Mutating a minibinder against the Allokutzneria albata anti-anti-sigma factor

Target, the anti-anti-sigma factor of Allokutzneria albata: MIRLPLSGVLNMASAPEVLRRVHRAVASAPRGTCVVLDLDDVVLLAAAGLTTLVAARQFGRAVGVPVRFVCTQPRLVKLIRQCGLEDELPVHHDAPTAVRGLPPAPRSPQ

Starting binder: MDEYERGRLIVKIFYFPIGNQVFAPVAVYDKRKDRYRPGELVIADSLEEARRKALEEARRILS

Predicted complex (target, then binder):
């Protein structure tokens, strides 16, 4: 597993750095390795940030390197769902779950 | 996606529109080692420009 922690604002201004980090990790990943993007320190996820994460996952899939996502922030998980991106950006509560590729648990009322 | 092959190398180029730009990561697959390595990440203001720049990188890698 290669863990990439992301932080701060994910938007058009930060997209080049984020995608450069993912590109380097995914294109260099040893056989059988997945890349996990950790969103727990992300403060704001703008539209270009969402698109960047989708592109990161699509790139990983195309080169045979799974890209998975970790986020425990309910606000960000809800944002992804409200944007209709639950299937494009499946989010897990921790890195071990993300590495196994288990689908995120159904939303439960809490 | 674009793909170019010469000998043991395959260069793959992907195109992702993000905002008003196109991001094109270039990935190099080495058939002998059965693994990828990164080429450049091209960023351009249009698909046409991104493709042109990524093709230049692919030609350099495969030369």
């Amino acid at each position: 597993m290669i863990r990439l922690p992301l932080s701060g604002v994910l938007n058009m201004a930060s997209a080049p750095e984020v995608l450069r980090r993912v590109h380097r990790a995914v294109a260099s990943a040893p056989r059988g390795t997945c890349v996990v993007l950790d969103l727990d320190d992300v403060v704001l996820l703008a539209a270009a940030g969402l698109t960047t994460l989708v592109a990161a996952r699509q790139f990983g899939r195309a080169v045979g390197v799974p890209v998975r996502f970790v986020c425990t922030q309910p606000r960000l998980v809800k944002l992804i769902r409200q944007c209709g991106l639950e299937d494009e950006l499946p989010v897990h509560h921790d890195a071990p779950t993300a590495v196994r590729g288990l689908p995120p648990a159904p939303r439960s009322p809490q | 996606m674009d793909e170019y092959e010469r000998g043991r190398l395959i260069v793959k180029i992907f195109y992702f529109p993000i905002g008003n730009q196109v991001f094109a990561p270039v990935a190099v697959y080495d058939k002998r080692k059965d693994r990828y390595r990164p080429g450049e990440l091209v960023i351009a203001d249009s698909l046409e420009e991104a493709r042109r720049k990524a093709l230049e990188e692919a030609r350099r890698i495969l030369s």

All structures and binding effects here were computed rather than measured, and remain predictions however plausible they seem.

1. F23M with P25S ranked far worse than the starting design, the first incumbent. Binder F23 had rested against the target's M12, A15, P16 and L19, and binder P25 against its H23 and F59. The variant could not be placed reliably, perhaps because a flexible chain and a small polar group covered this largely nonpolar surface less well than the rings.

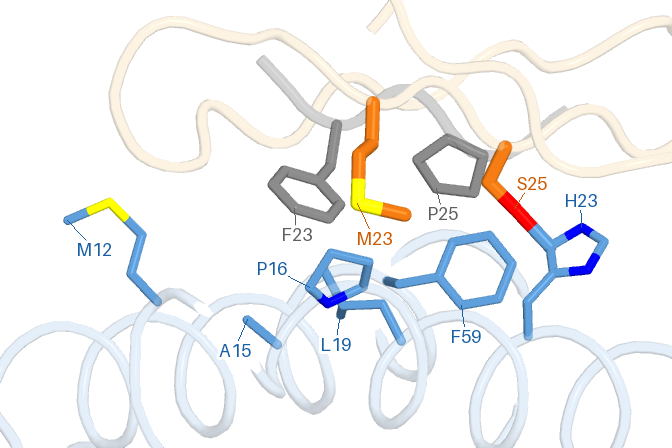
F23M and P25S near target M12, P16, L19, H23 and F59, with old side chains gray, new ones orange and target residues blue. In every panel, a dashed line is a polar contact in that particular model; only those that persist from model to model count as bonds in the text.

2. F16W with R37S gave a predicted loss. Tryptophan kept the phenylalanine's contacts with target A55 and F59 but not Q58. Serine lacked the backbone hydrogen bond that R37 had made to target A27, and binder I18 lost target T52. Either mutation could have been responsible.

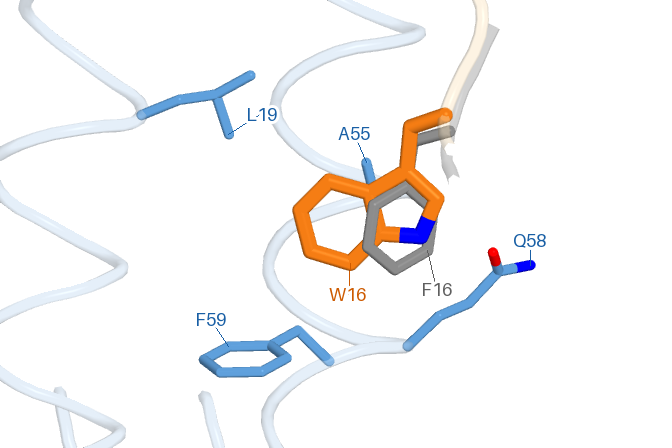
F16W beside target L19, A55, Q58 and F59.

3. I18A with Y36L brought a large predicted loss, with no dependable binding mode. Binder I18 had covered target M12, A48, T51 and T52, while binder Y36 had met target A27 and V63. Shrinking both probably removed too much packing surface.

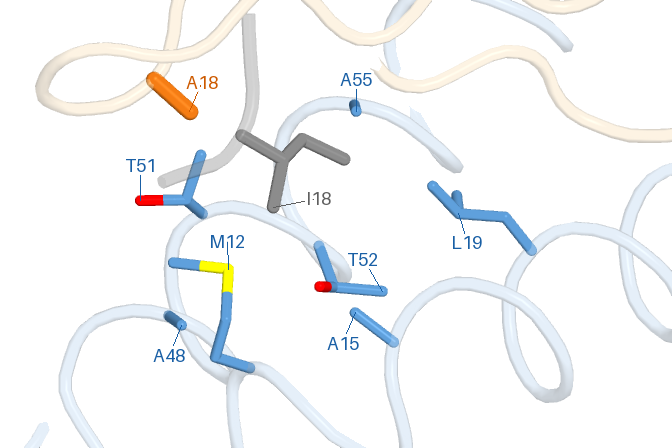
I18A among target M12, A48, T51 and T52.

4. Q21E with L41I ranked far worse, and its position on the target was uncertain. Binder Q21 had touched target M12, and binder L41 had lain against target L19 and R20. A charge beside methionine, branching nearer the backbone at position 41, or both may have been unsuitable.

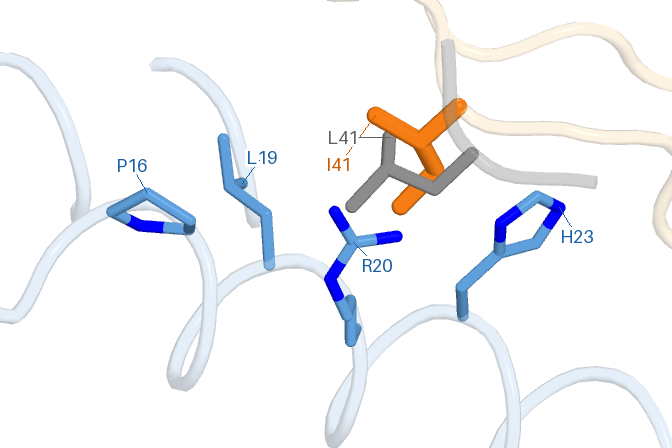
L41I near target P16, L19, R20 and H23.

5. Pairing E40D with L41I also ranked far worse. Binder position 40 only grazed target H23, before and after. Isoleucine kept target L19 and R20 and added H23, which also gained a contact with binder P38 and a hydrogen bond with the backbone of binder G39. These added contacts did not explain the loss.

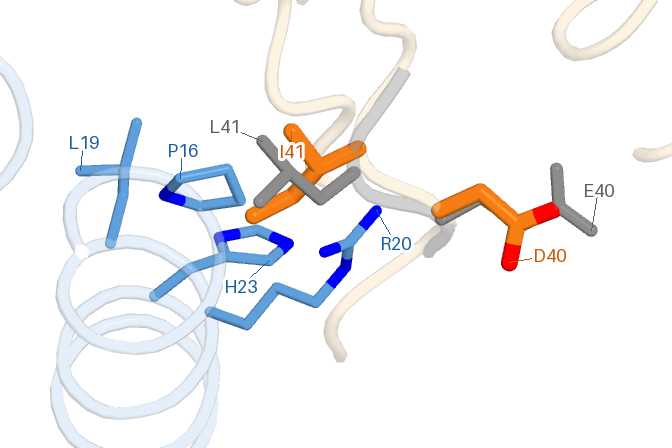
L41I and E40D with target L19, R20 and H23.

6. L41D alone produced a large predicted loss and left no trustworthy complex. Leucine had offered hydrocarbon to target L19 and R20. Although aspartate might seem a natural partner for arginine, the result suggested that this site favored nonpolar packing over an opposite charge.

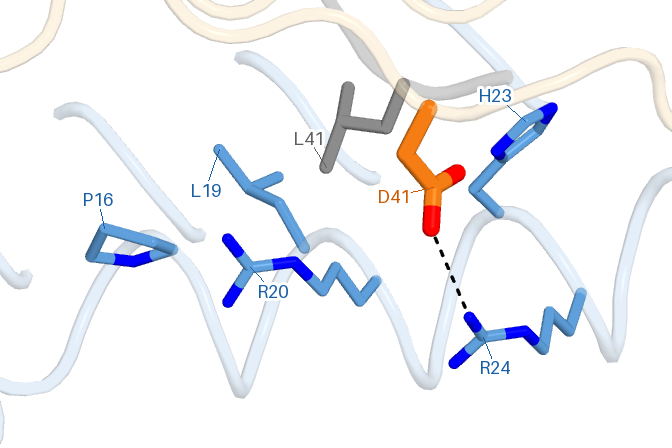
L41D near target L19, R20, H23 and R24.

7. F23W with E40H ranked far worse. Tryptophan exchanged target M12 for T52, while histidine, like the glutamate before it, only brushed target H23. The binder shifted: its F14 lost target F59 and V63, its F16 also lost F59, and its R35 approached the like-charged target R31. Binder Y36 and P38 gained target A62 and F59, respectively. The bulkier ring may have forced this rearrangement.

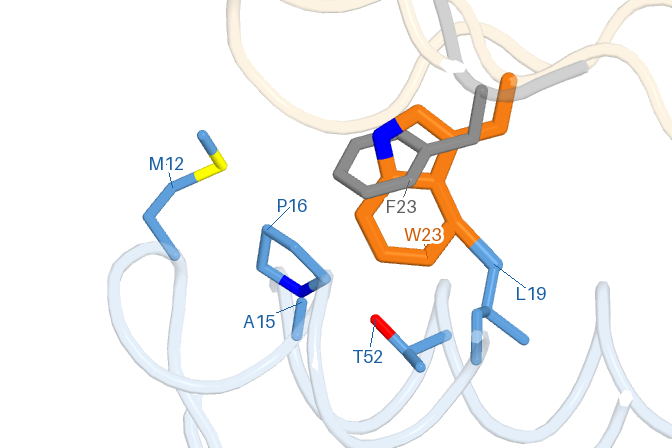
F23W among target M12, A15, P16, L19 and T52.

8. I18L with F23M led to a large predicted loss, and no convincing placement emerged. The original residues had flanked target M12, with I18 extending to target A48, T51 and T52, and F23 to target A15, P16 and L19. Both replacements were hydrophobic, so shape apparently mattered at one or both sites.

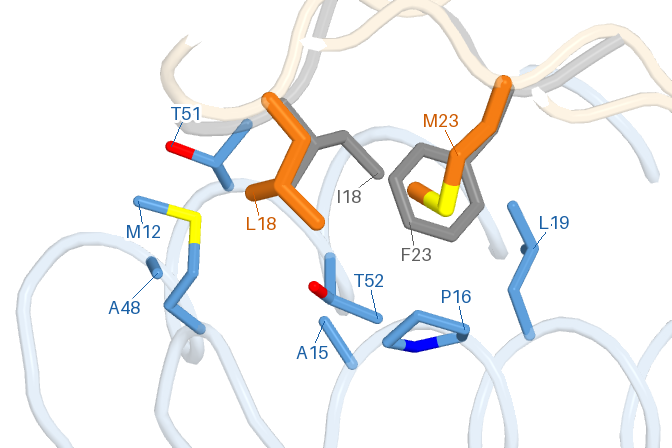
I18L and F23M near target M12, L19, A48 and T52.

9. P38R by itself ranked far worse, with no reliable bound arrangement. Proline had sat against target A27. A long, charged side chain may have fitted poorly there, or the binder may have depended on proline's backbone restraint.

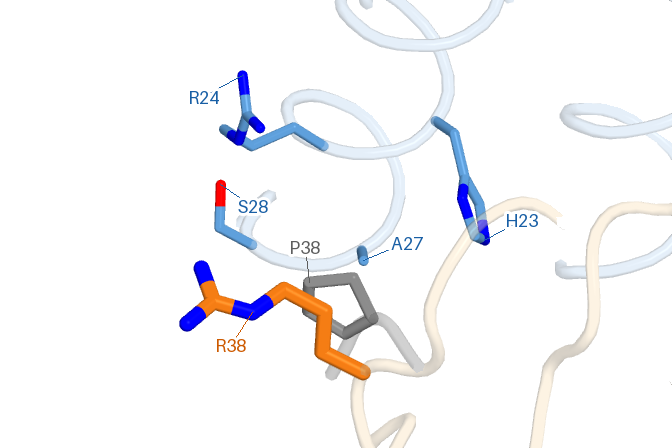
P38R beside target H23, R24, A27 and S28.

10. F16Q with R37H ranked worse. Glutamine stayed against target A55 and hydrogen-bonded to its backbone, but gave up the ring's contacts with target Q58 and F59. The backbone bond from position 37 to target A27 disappeared, as did the contact between binder I18 and target T52.

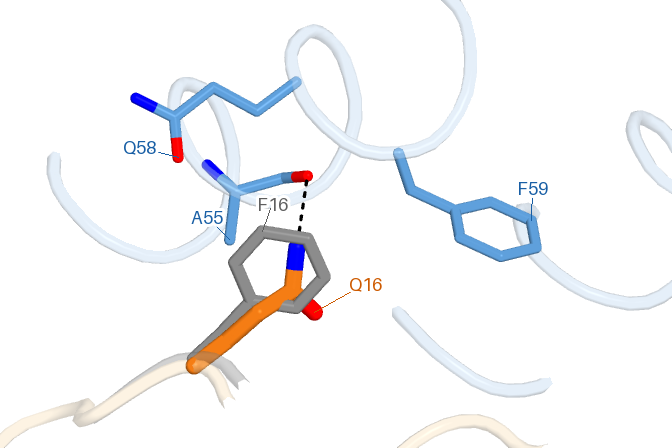
F16Q near target A55, Q58 and F59.

11. F16Q with R37Y ranked about level with the incumbent, which stayed in place. The contacts changed as in the previous variant, and tyrosine, like histidine, only skimmed target A27. The two variants differed only at position 37, so tyrosine appeared preferable to histidine there, for reasons the contacts did not reveal.

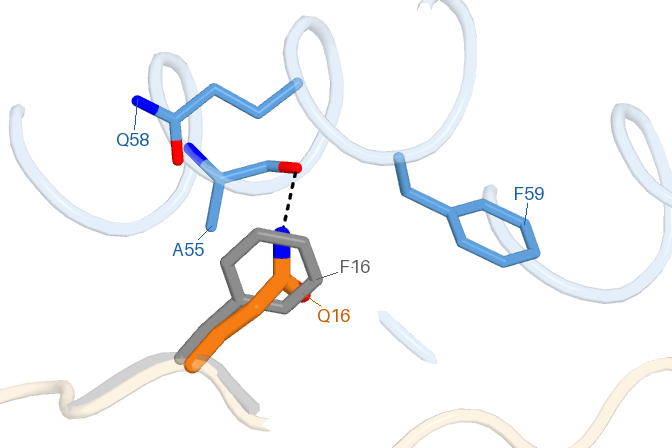
F16Q alongside target A55, Q58 and F59.

12. G19L gave a predicted loss. This binder loop glycine had scarcely reached target M12, whereas leucine lay against M12 and A48, and binder Y36 gained a hydrogen bond to the backbone of target V63. The new contacts did not account for the outcome; possibly the loop needed glycine's conformational freedom.

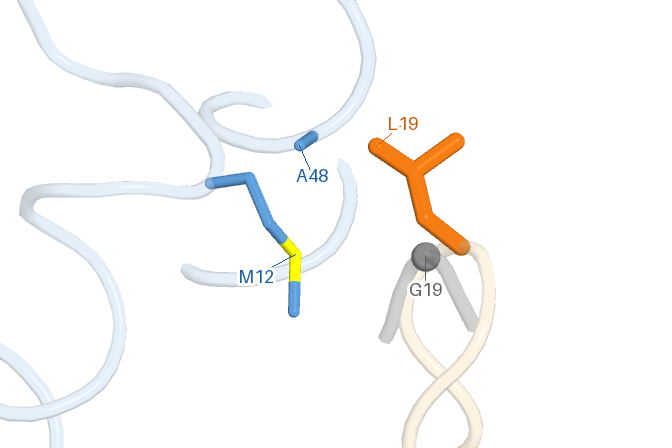
G19L beside target M12 and A48.

13. L41F ranked far better and became the incumbent. Phenylalanine preserved the contacts with target L19 and R20 and extended to H23. Isoleucine had also reached H23 in variant 5, so that contact alone seemed an insufficient explanation. More likely, the broad, flat ring fitted this face of the target helix more closely.

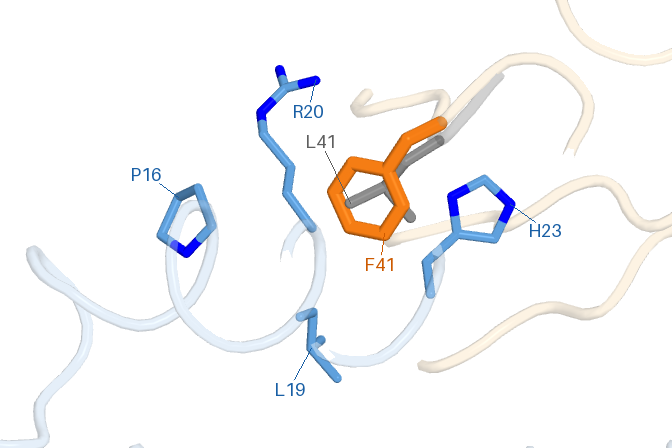
L41F with target P16, L19, R20 and H23.

14. V26I with V28I, added to L41F, yielded a predicted gain, and both were carried forward. Binder position 26 kept its backbone hydrogen bond to target H23, and position 28 still made no lasting target contact. The contacts left the gain unexplained, though the larger side chains might have improved packing within the binder.

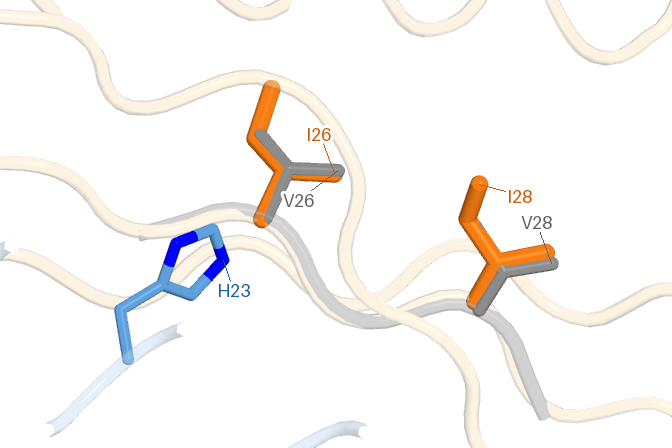
V26I and V28I with target H23.

15. F23L with P25M ranked far worse than the new incumbent. Leucine retained only target L19, while methionine added L19 to the proline's contacts with target H23 and F59. Binder I18 lost target T51 and T52, and binder Q21 lost target M12. Every replacement of F23 had accompanied a large loss, suggesting a close fit for phenylalanine, although none was tested alone.

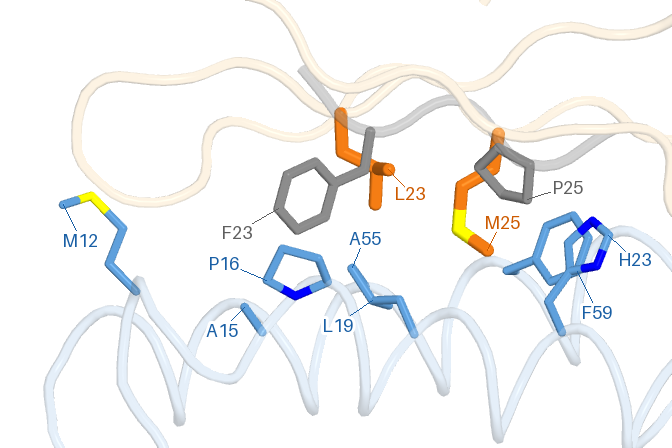
F23L and P25M near target M12, P16, L19, H23 and F59.

16. F14P with A24S ranked better and took over as incumbent. In the binder loop, proline kept target F59 but released A62 and V63, and position 24 still had no consistent target contact. Binder K12 gained a hydrogen bond to the backbone of target A62, while binder I43 lost target P16. Proline may have set the loop favorably, but the two mutations' effects could not be separated.

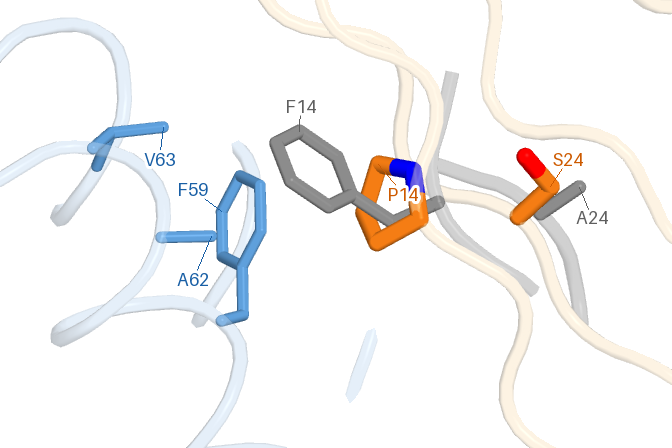
F14P and A24S with target F59, A62 and V63.

17. I18A with P25L caused a large predicted loss and could not be positioned with any certainty. In the incumbent, I18 had touched target A48, T51 and T52, and P25 had touched target H23 and F59. Alanine may have left a gap, and leucine may have crowded the proline's site.

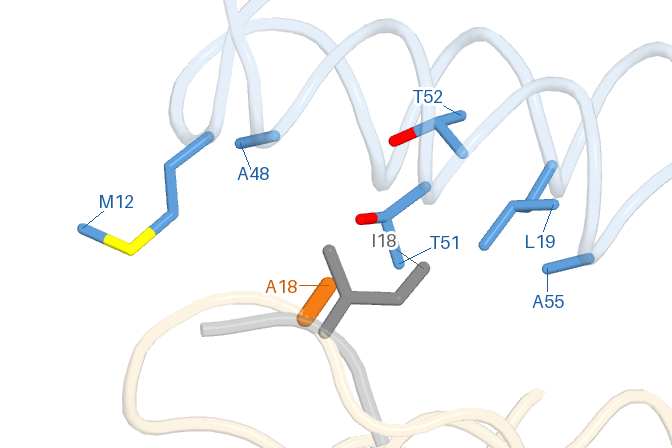
I18A near target A48, T51, T52 and A55.

The best design was variant 16, which carried F14P, A24S, V26I, V28I and L41F. It ranked far better than the start, and its interface was predicted with confidence.

Final binder: MDEYERGRLIVKIPYFPIGNQVFSPIAIYDKRKDRYRPGEFVIADSLEEARRKALEEARRILS

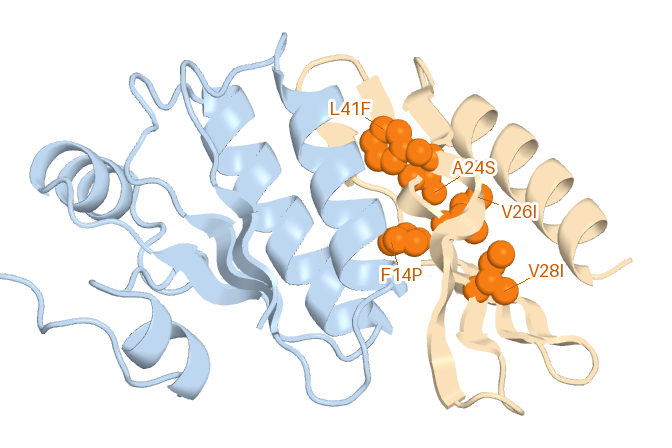
The whole final complex, with the target pale blue, the binder pale orange and side chains that differ from the start as orange spheres.

Overall, the predictions favored closely fitting, mostly nonpolar side chains on binder strands laid against the target's helices. The clearest preference was phenylalanine at binder position 41, over target L19, R20 and H23. Single mutations also supported keeping proline at 38, against target A27, and glycine at 19. Paired mutations pointed less directly to phenylalanine at 23 for target M12, P16 and L19, isoleucine at 18 for target A48, T51 and T52, and proline at 25 for target H23 and F59.

Around these, binder F16 covered target A55, Q58 and F59, though glutamine was tolerated there alongside Y37, and binder Y36 covered target A27 and V63. The modelled polar links included hydrogen bonds from binder K12, I26 and R37 to target A62, H23 and A27, respectively, and a salt bridge from binder D34 to target R31. The predictions disfavored aspartate at 41, arginine at 38, leucine at 19, both variants carrying I41, and every variant that altered 18, 23 or 25. Neither preserving hydrophobicity nor adding contacts was enough to ensure a predicted gain.